Designing a nanobody against a Nitrospira carrier domain

A serine in an aspartate-serine-leucine motif, where carrier domains typically hold their phosphopantetheine arm, is the landmark of this site. The target is a carrier domain-containing protein from Nitrospira sp., possibly just one domain of it, and the binder is a 112-residue nanobody.

Target sequence: MVNNAIEERVREIILERVPKSRKEGLGSTDQLLSGGLLDSLGILDVVTILEQTFDLTVDDEELVPENFESIESISAFIHKKRGAAESGPSKDV

Starting nanobody: EVQLVESGGGLVQAGGSLRLSCVASGIHPRLYYAAWYRQPPGNERDWVATIKLRETEYADSVKGRFTVSRDNAKNTLYLQMNSLEPEDTATYYCWDGLRKIWGQGTLVTVSS

A model of the two together, with the target as the first chain:
């Protein structure tokens, strides 16, 4: 439940960019690049939109399939980047 | 909205060098897929060089003389032009391949 907002937003972004025939039933673990849903330029386009949407920067070293292979991977990556930027648990009180 | 502004053009003698800059501005203006094109007077716009994340490509006519590079901290694309020839005279344009936008161009004139 806590990460629902990030994943919902990521899903919306991805659904706008995959083929219409593949939108229904798109799972959070479906492989975006290796599964043929997006090509390499499509992934870079998604990265651009994610940076704008979540106000973050994706470093060149972070542009690897492990981070962007699925909705779940992207959501986890965003959560990790925002956690690192927020400097930890002092905001959890 | 992202905008591209080229600079660094001018008059240079054959054999000389120039460095062109293309500054991207706006919200998150990072250039992931970008290129330089040029339009000689009275001619078509021709591809010069492309830079992607880790790859560069060059037109045969400029290979070995021109180098494209990117400074992500400054959101700037560069074209280092060495050993310039009169045939390099053109307006040079920056292009963002993901956003599909062009800059306004910068004129390079190479005299013999």
């Amino acid at each position: 439940m806590v990460n629902n907002a990030i994943e919902e937003r990521v899903r919306e972004i991805i659904l706008e960019r995959v083929p219409k025939s593949r939108k229904e039933g798109l799972g959070s673990t479906d492989q975006l690049l290796s599964g043929g849903l997006l090509d390499s330029l499509g992934i870079l386009d998604v990265v651009t939109i994610l940076e704008q949407t979540f106000d973050l920067t994706v470093d060149d070293e972070e542009l690897v399939p492990e981070n962007f292979e699925s909705i779940e991977s992207i959501s986890a990556f965003i959560h990790k980047k925002r956690g690192a930027a927020e400097s930890g648990p002092s905001k959890d009180v | 909205e992202v905008q591209l502004v080229e600079s660094g053009g001018g008059l240079v003698q054959a054999g000389g060098s120039l460095r062109l800059s293309c500054v991207a501005s706006g919200i998150h203006p990072r250039l992931y897929y970008a290129a330089w094109y040029r339009q000689p007077p009275g001619n078509e716009r021709d591809w010069v060089a492309t830079i992607k994340l880790r790859e560069t490509e060059y037109a045969d006519s400029v290979k070995g003389r021109f180098t494209v590079s990117r400074d992500n901290a400054k959101n700037t694309l560069y074209l280092q032009m060495n050993s310039l020839e009169p045939e390099d005279t053109a307006t040079y344009y920056c292009w963002d391949g993901l956003r599909k936008i062009w800059g306004q161009g910068t004129l390079v004139t190479v005299s013999s």

All structures and outcomes here are model predictions, untested by experiment. Each variant is made from the best design so far, called the parent, and compared with it. Mutations are always in the nanobody, which is numbered sequentially rather than by an antibody scheme. The starting design has no reliable placement on the target.

1. What happens when L53T in CDR2 is combined with R99L in CDR3? Neither original residue has contacts that can be trusted. The pair is predicted to weaken binding and is dropped. The variant is also unplaced, so neither mutation can be singled out.

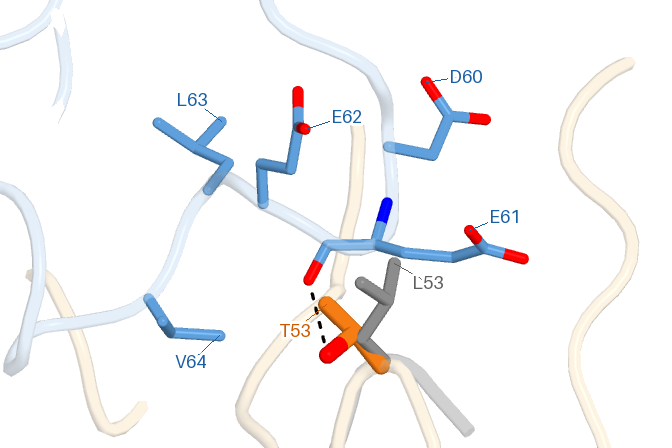
L53T near target D60, E61 and L63, with the parent laid onto the variant's pose, the old side chain gray, the new one orange and target residues blue. Only one of the repeated predictions is pictured each time, with dashes for its possible hydrogen bonds; the text counts only contacts that most of the models share.

2. How does R54L, trading a charge for a hydrophobic side chain in CDR2, fare? R54 has no known partner on the target. The variant underperforms in silico, and its binding position is too uncertain to show why.

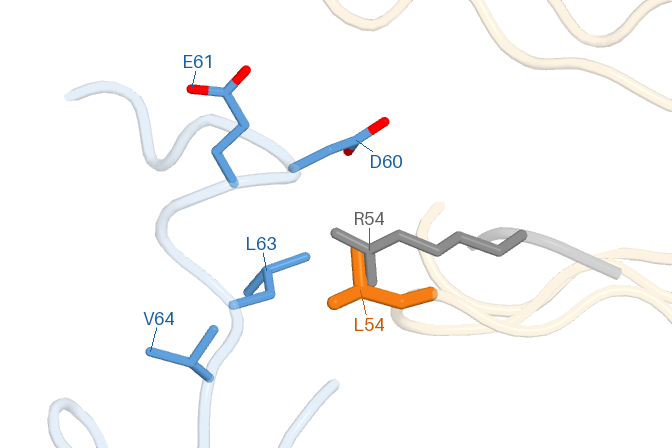
R54L with target D60, E61, L63 and V64.

3. Can lysine stand in for arginine in CDR1? R30K keeps the positive charge at a position with no established contacts. The predicted effect is negative. Lysine offers fewer hydrogen bond donors, but without a credible complex that explanation is a guess.

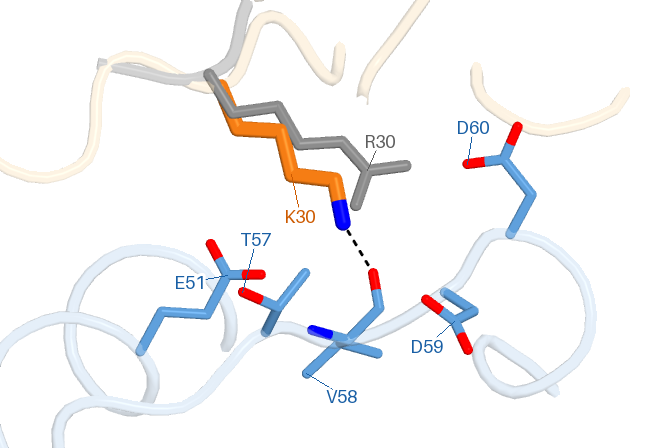
R30K with target E51, V58, D59 and D60.

4. What does H28N do in the same loop? It replaces a histidine, whose contacts are unknown, with a smaller polar amide. This variant is expected to be a weaker binder, and it finds no settled position either.

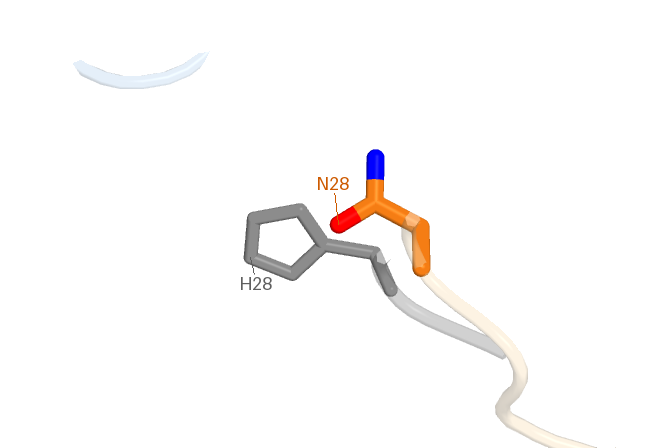
H28N, with the parent laid onto the variant's pose and no target residue close enough to draw.

5. And what about H28T? The same histidine now gives way to a short, branched side chain with a hydroxyl. Threonine is also predicted to weaken binding, with no dependable contacts to explain it.

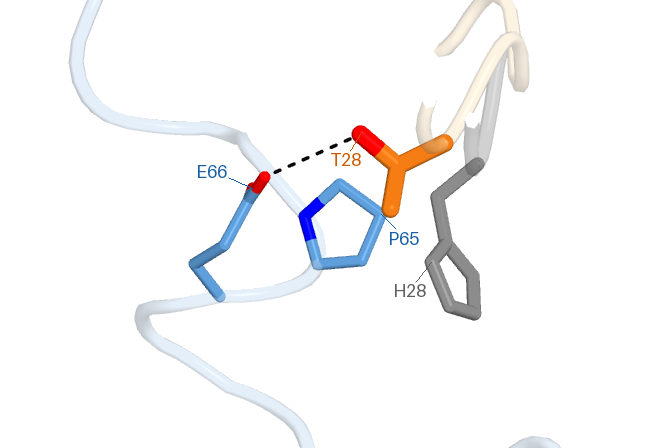
H28T near target P65 and E66, with the parent laid onto the variant's pose.

6. What comes of pairing H28E with R54K? One adds an acid to CDR1 and the other keeps CDR2's charge, both at positions with no known partners. Together they underperform in silico. The placement stays uncertain, and their effects cannot be separated.

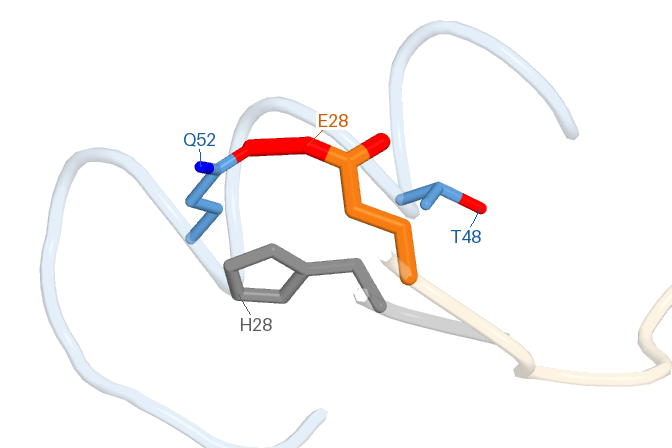
H28E near target T48 and Q52, with the parent laid onto the variant's pose.

7. How does a neutral side chain do at position 30? R30N removes the charge and much of the reach of the unplaced arginine. Weaker binding is predicted, again without a trustworthy complex. The results for lysine and asparagine together hint at a preference for arginine itself.

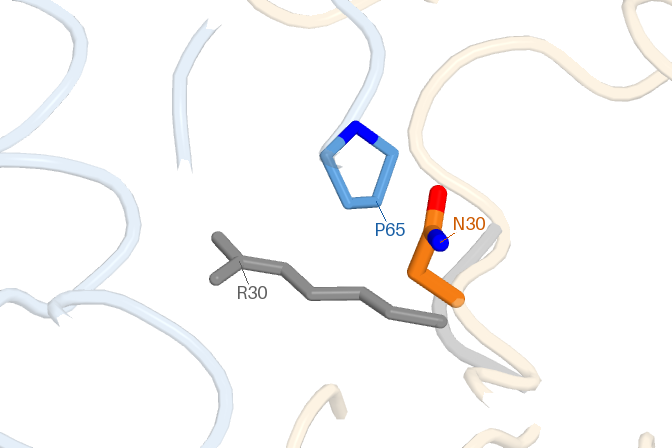
R30N near target P65, with the parent laid onto the variant's pose.

8. What does a larger ring do at position 28? H28Y puts tyrosine in place of the histidine, which still has no assigned contacts. The predicted effect is negative, and the model again cannot settle on an interface.

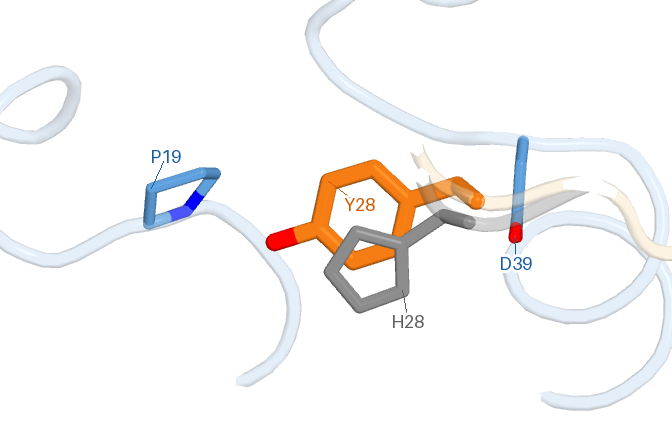
H28Y near target P19 and D39, with the parent laid onto the variant's pose.

9. How does CDR3 take R99V? A long, charged residue with no known partner becomes short and hydrophobic. The result is expected to be a weaker binder. This mutation stands alone, so arginine appears preferable to valine, though no contacts reveal why.

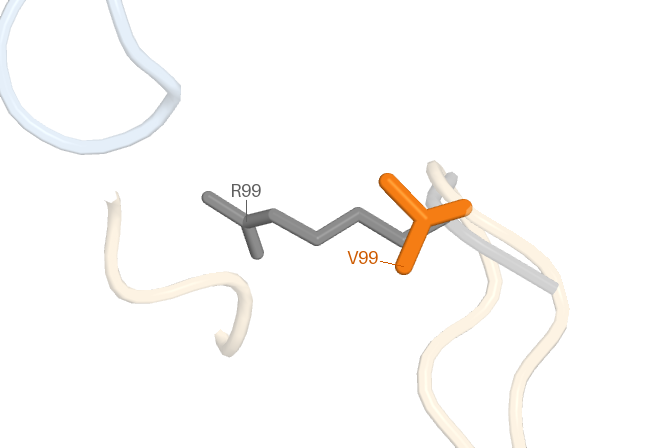
R99V, with the parent laid onto the variant's pose and no target residue close enough to draw.

10. What follows from Y33S in CDR1? It keeps a hydroxyl but removes the ring of a tyrosine whose contacts are undetermined. The mutation is predicted to weaken binding. Lost packing surface is a possible cause, but the uncertain structure cannot confirm it.

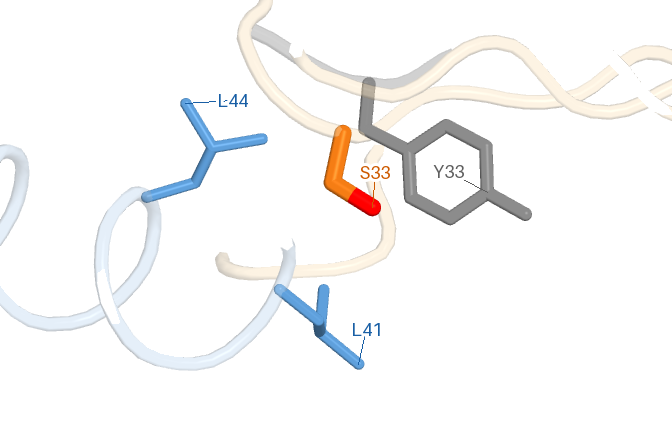
Y33S with target L41 and L44.

11. What about H28Q together with R99H? Both swap one polar side chain for another, where the parent offers no reliable contacts. The combination underperforms in silico and remains unplaced. With every variant so far discarded, the starting design is still the parent.

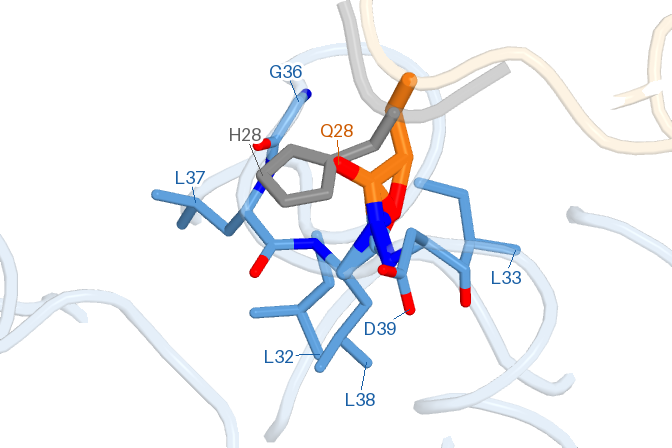
H28Q near target L37, L38 and D39, with the parent laid onto the variant's pose.

12. What does I27Y do to CDR1? The isoleucine, with no known partner, becomes an aromatic residue with a polar tip. This is predicted to strengthen binding, and the variant becomes the parent. The nanobody now has a credible position on the target. Y27 packs against target Q52 and hydrogen bonds to it through its own backbone, while its side chain bonds to that residue's backbone. A ring that can both pack and hydrogen bond probably suits this polar end of the helix.

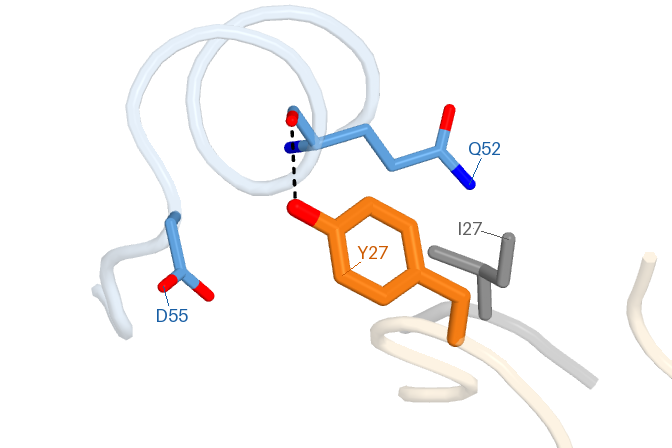
I27Y with target Q52 and D55.

13. How do R54Q and L98V work together? In the parent, R54 only grazes target L63, while L98 in CDR3 rests against target L44 and D45. The pair outperforms in silico, and both mutations are kept. Q54 just brushes target D60, and V98 holds the leucine's contacts while adding target T48. Elsewhere, nanobody Y32 gains packing on T48, and nanobody K52 bonds to target S40 and packs against L44, although Y27 loses its bond to the backbone of target Q52. The smaller valine may let the helix sit closer, but neither mutation is tested alone.

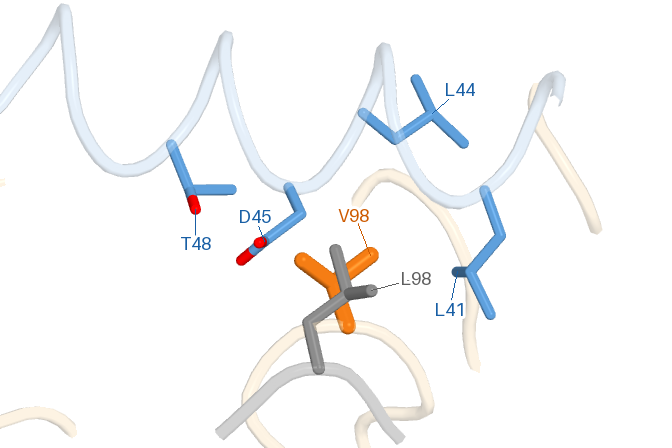
L98V with target L41, L44, D45 and T48.

14. What is the effect of H28Y and K52G on this parent? H28 lies against target E51, Q52, D55 and L56, hydrogen bonding to D55 and the backbone of L56. Nanobody K52 bonds to target S40 and packs against L44. The variant is expected to be a much weaker binder and is discarded. It no longer has a reliable placement. Tyrosine probably cannot reproduce the histidine's bonding geometry, and glycine has no side chain to reach S40, so either could be responsible.

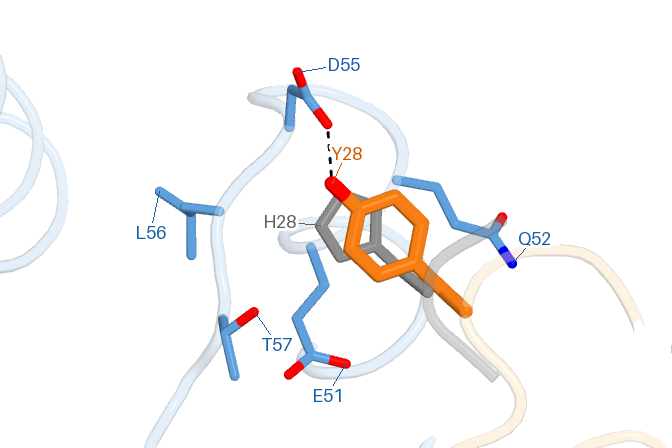
H28Y with target E51, Q52, D55, L56 and T57.

15. What happens with V98L and R99Q in CDR3? V98 sits against target L44, D45 and T48, while R99 makes only glancing contact with T48 and Q52. The predicted effect is strongly negative, so the parent stays. The modelled interface becomes unreliable. An earlier parent was well placed with L98, which casts some suspicion on losing the arginine beside an acidic target, but the pairing leaves this unresolved.

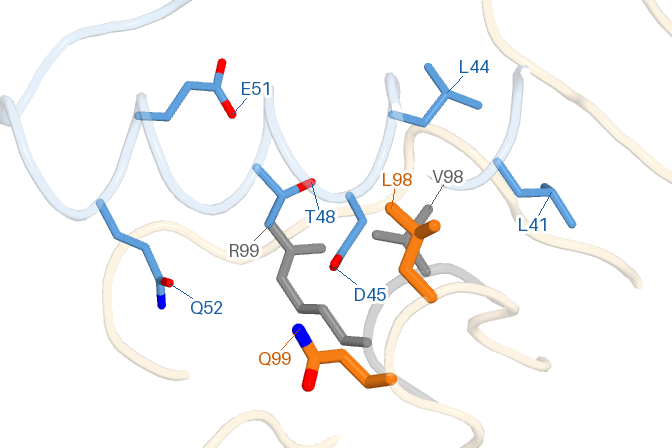
V98L and R99Q with target L44, D45, T48 and Q52.

16. What does a bulky residue do at position 97? G97Y replaces a CDR3 glycine that scarcely reaches target L41. The variant is expected to be a stronger binder and becomes the parent. Y97 also only skims L41, and nanobody K52 loses its packing on target L44, so the contacts do not explain the gain. The tyrosine may steady the loop instead.

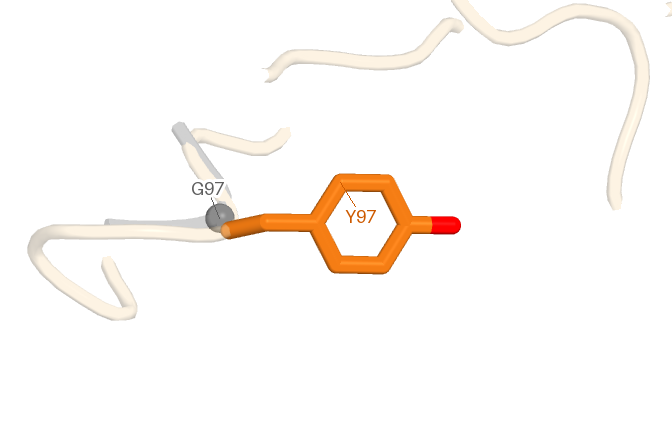
G97Y, with no target residue close enough to draw.

17. How do Y32F in CDR1 and L53W in CDR2 fare? Y32 nestles among target L44, V47, T48, E51 and L63, hydrogen bonding to E51 and the backbone of V58. L53 lightly touches L44 and L63. The pair is predicted to weaken binding sharply and is not kept. No dependable binding position survives. Phenylalanine lacks the hydroxyl for those bonds, and tryptophan may crowd the interface, but their shares of the loss are unknown.

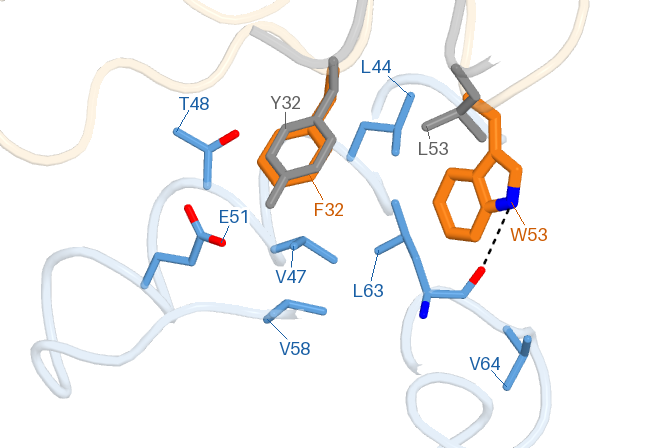
Y32F and L53W with target L44, V47, E51, V58 and L63.

18. What does Y33T do? The parent's Y33 packs against target L41. The variant underperforms in silico by a wide margin and is dropped. T33 still meets L41, but nanobody K52 loses its bond to target S40. Nanobody R30 moves its salt bridge from target D59 to D60, and framework R70 loses its own bridge to D60. Since serine also does poorly here, the large ring probably helps hold the nanobody in register.

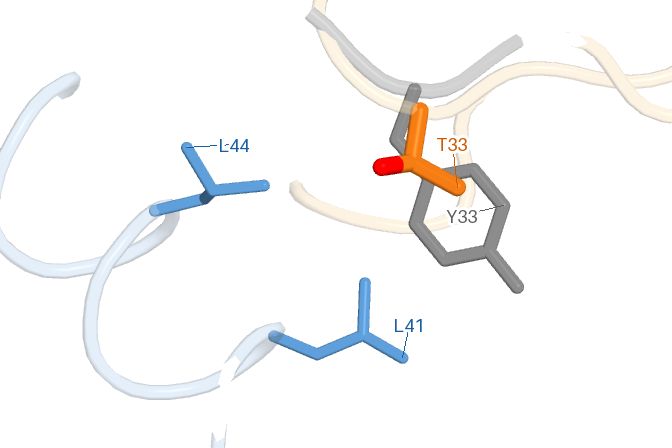
Y33T with target L41 and L44.

The best design overall is variant 16, carrying I27Y, R54Q, G97Y and L98V. It is predicted to bind far better than the start, with moderate confidence in the modelled interface.

Final nanobody: EVQLVESGGGLVQAGGSLRLSCVASGYHPRLYYAAWYRQPPGNERDWVATIKLQETEYADSVKGRFTVSRDNAKNTLYLQMNSLEPEDTATYYCWDYVRKIWGQGTLVTVSS

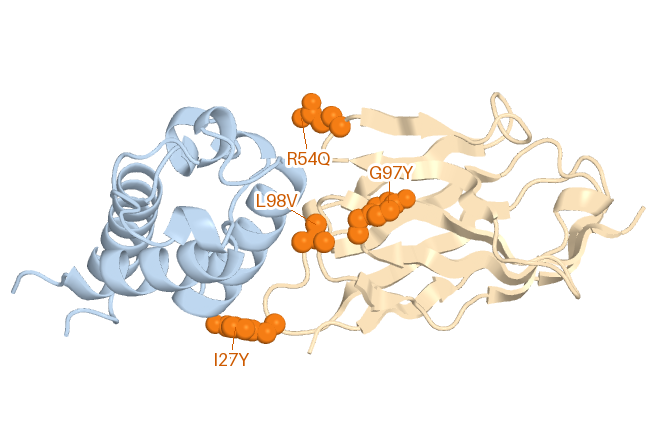
The final complex, with the target pale blue, the nanobody pale orange and the side chains that differ from the start as orange spheres.

What does this target want from a binder? The predictions favor an interface led by CDR1, with side chains that both pack and hydrogen bond. Y32 sits among target L44, V47, T48 and L63 and bonds to E51 and the backbone of V58. Y27 and H28 cover the end of the target helix and the following loop, from E51 to L56, and both bond to D55. Y33 lays a large ring against target L41.

Around this core, the models favor basic and polar partners for the target's acidic patch: R30 for D59, and framework R70 and N72 for D60. Nanobody K52 supplies a hydrogen bond to target S40. In CDR3, a compact hydrophobic V98 meets target L44 and D45, and R99 rests on T48. Y97 is favored despite little direct contact, while Q54 and V98 are supported only as a pair.

The predictions argue against replacing H28, R30 or R99 and against shrinking Y33, although much of that evidence comes from designs with uncertain placement. Removing the Y32 hydroxyl, enlarging L53 and stripping away K52's side chain also look risky, but each is tested only alongside another mutation.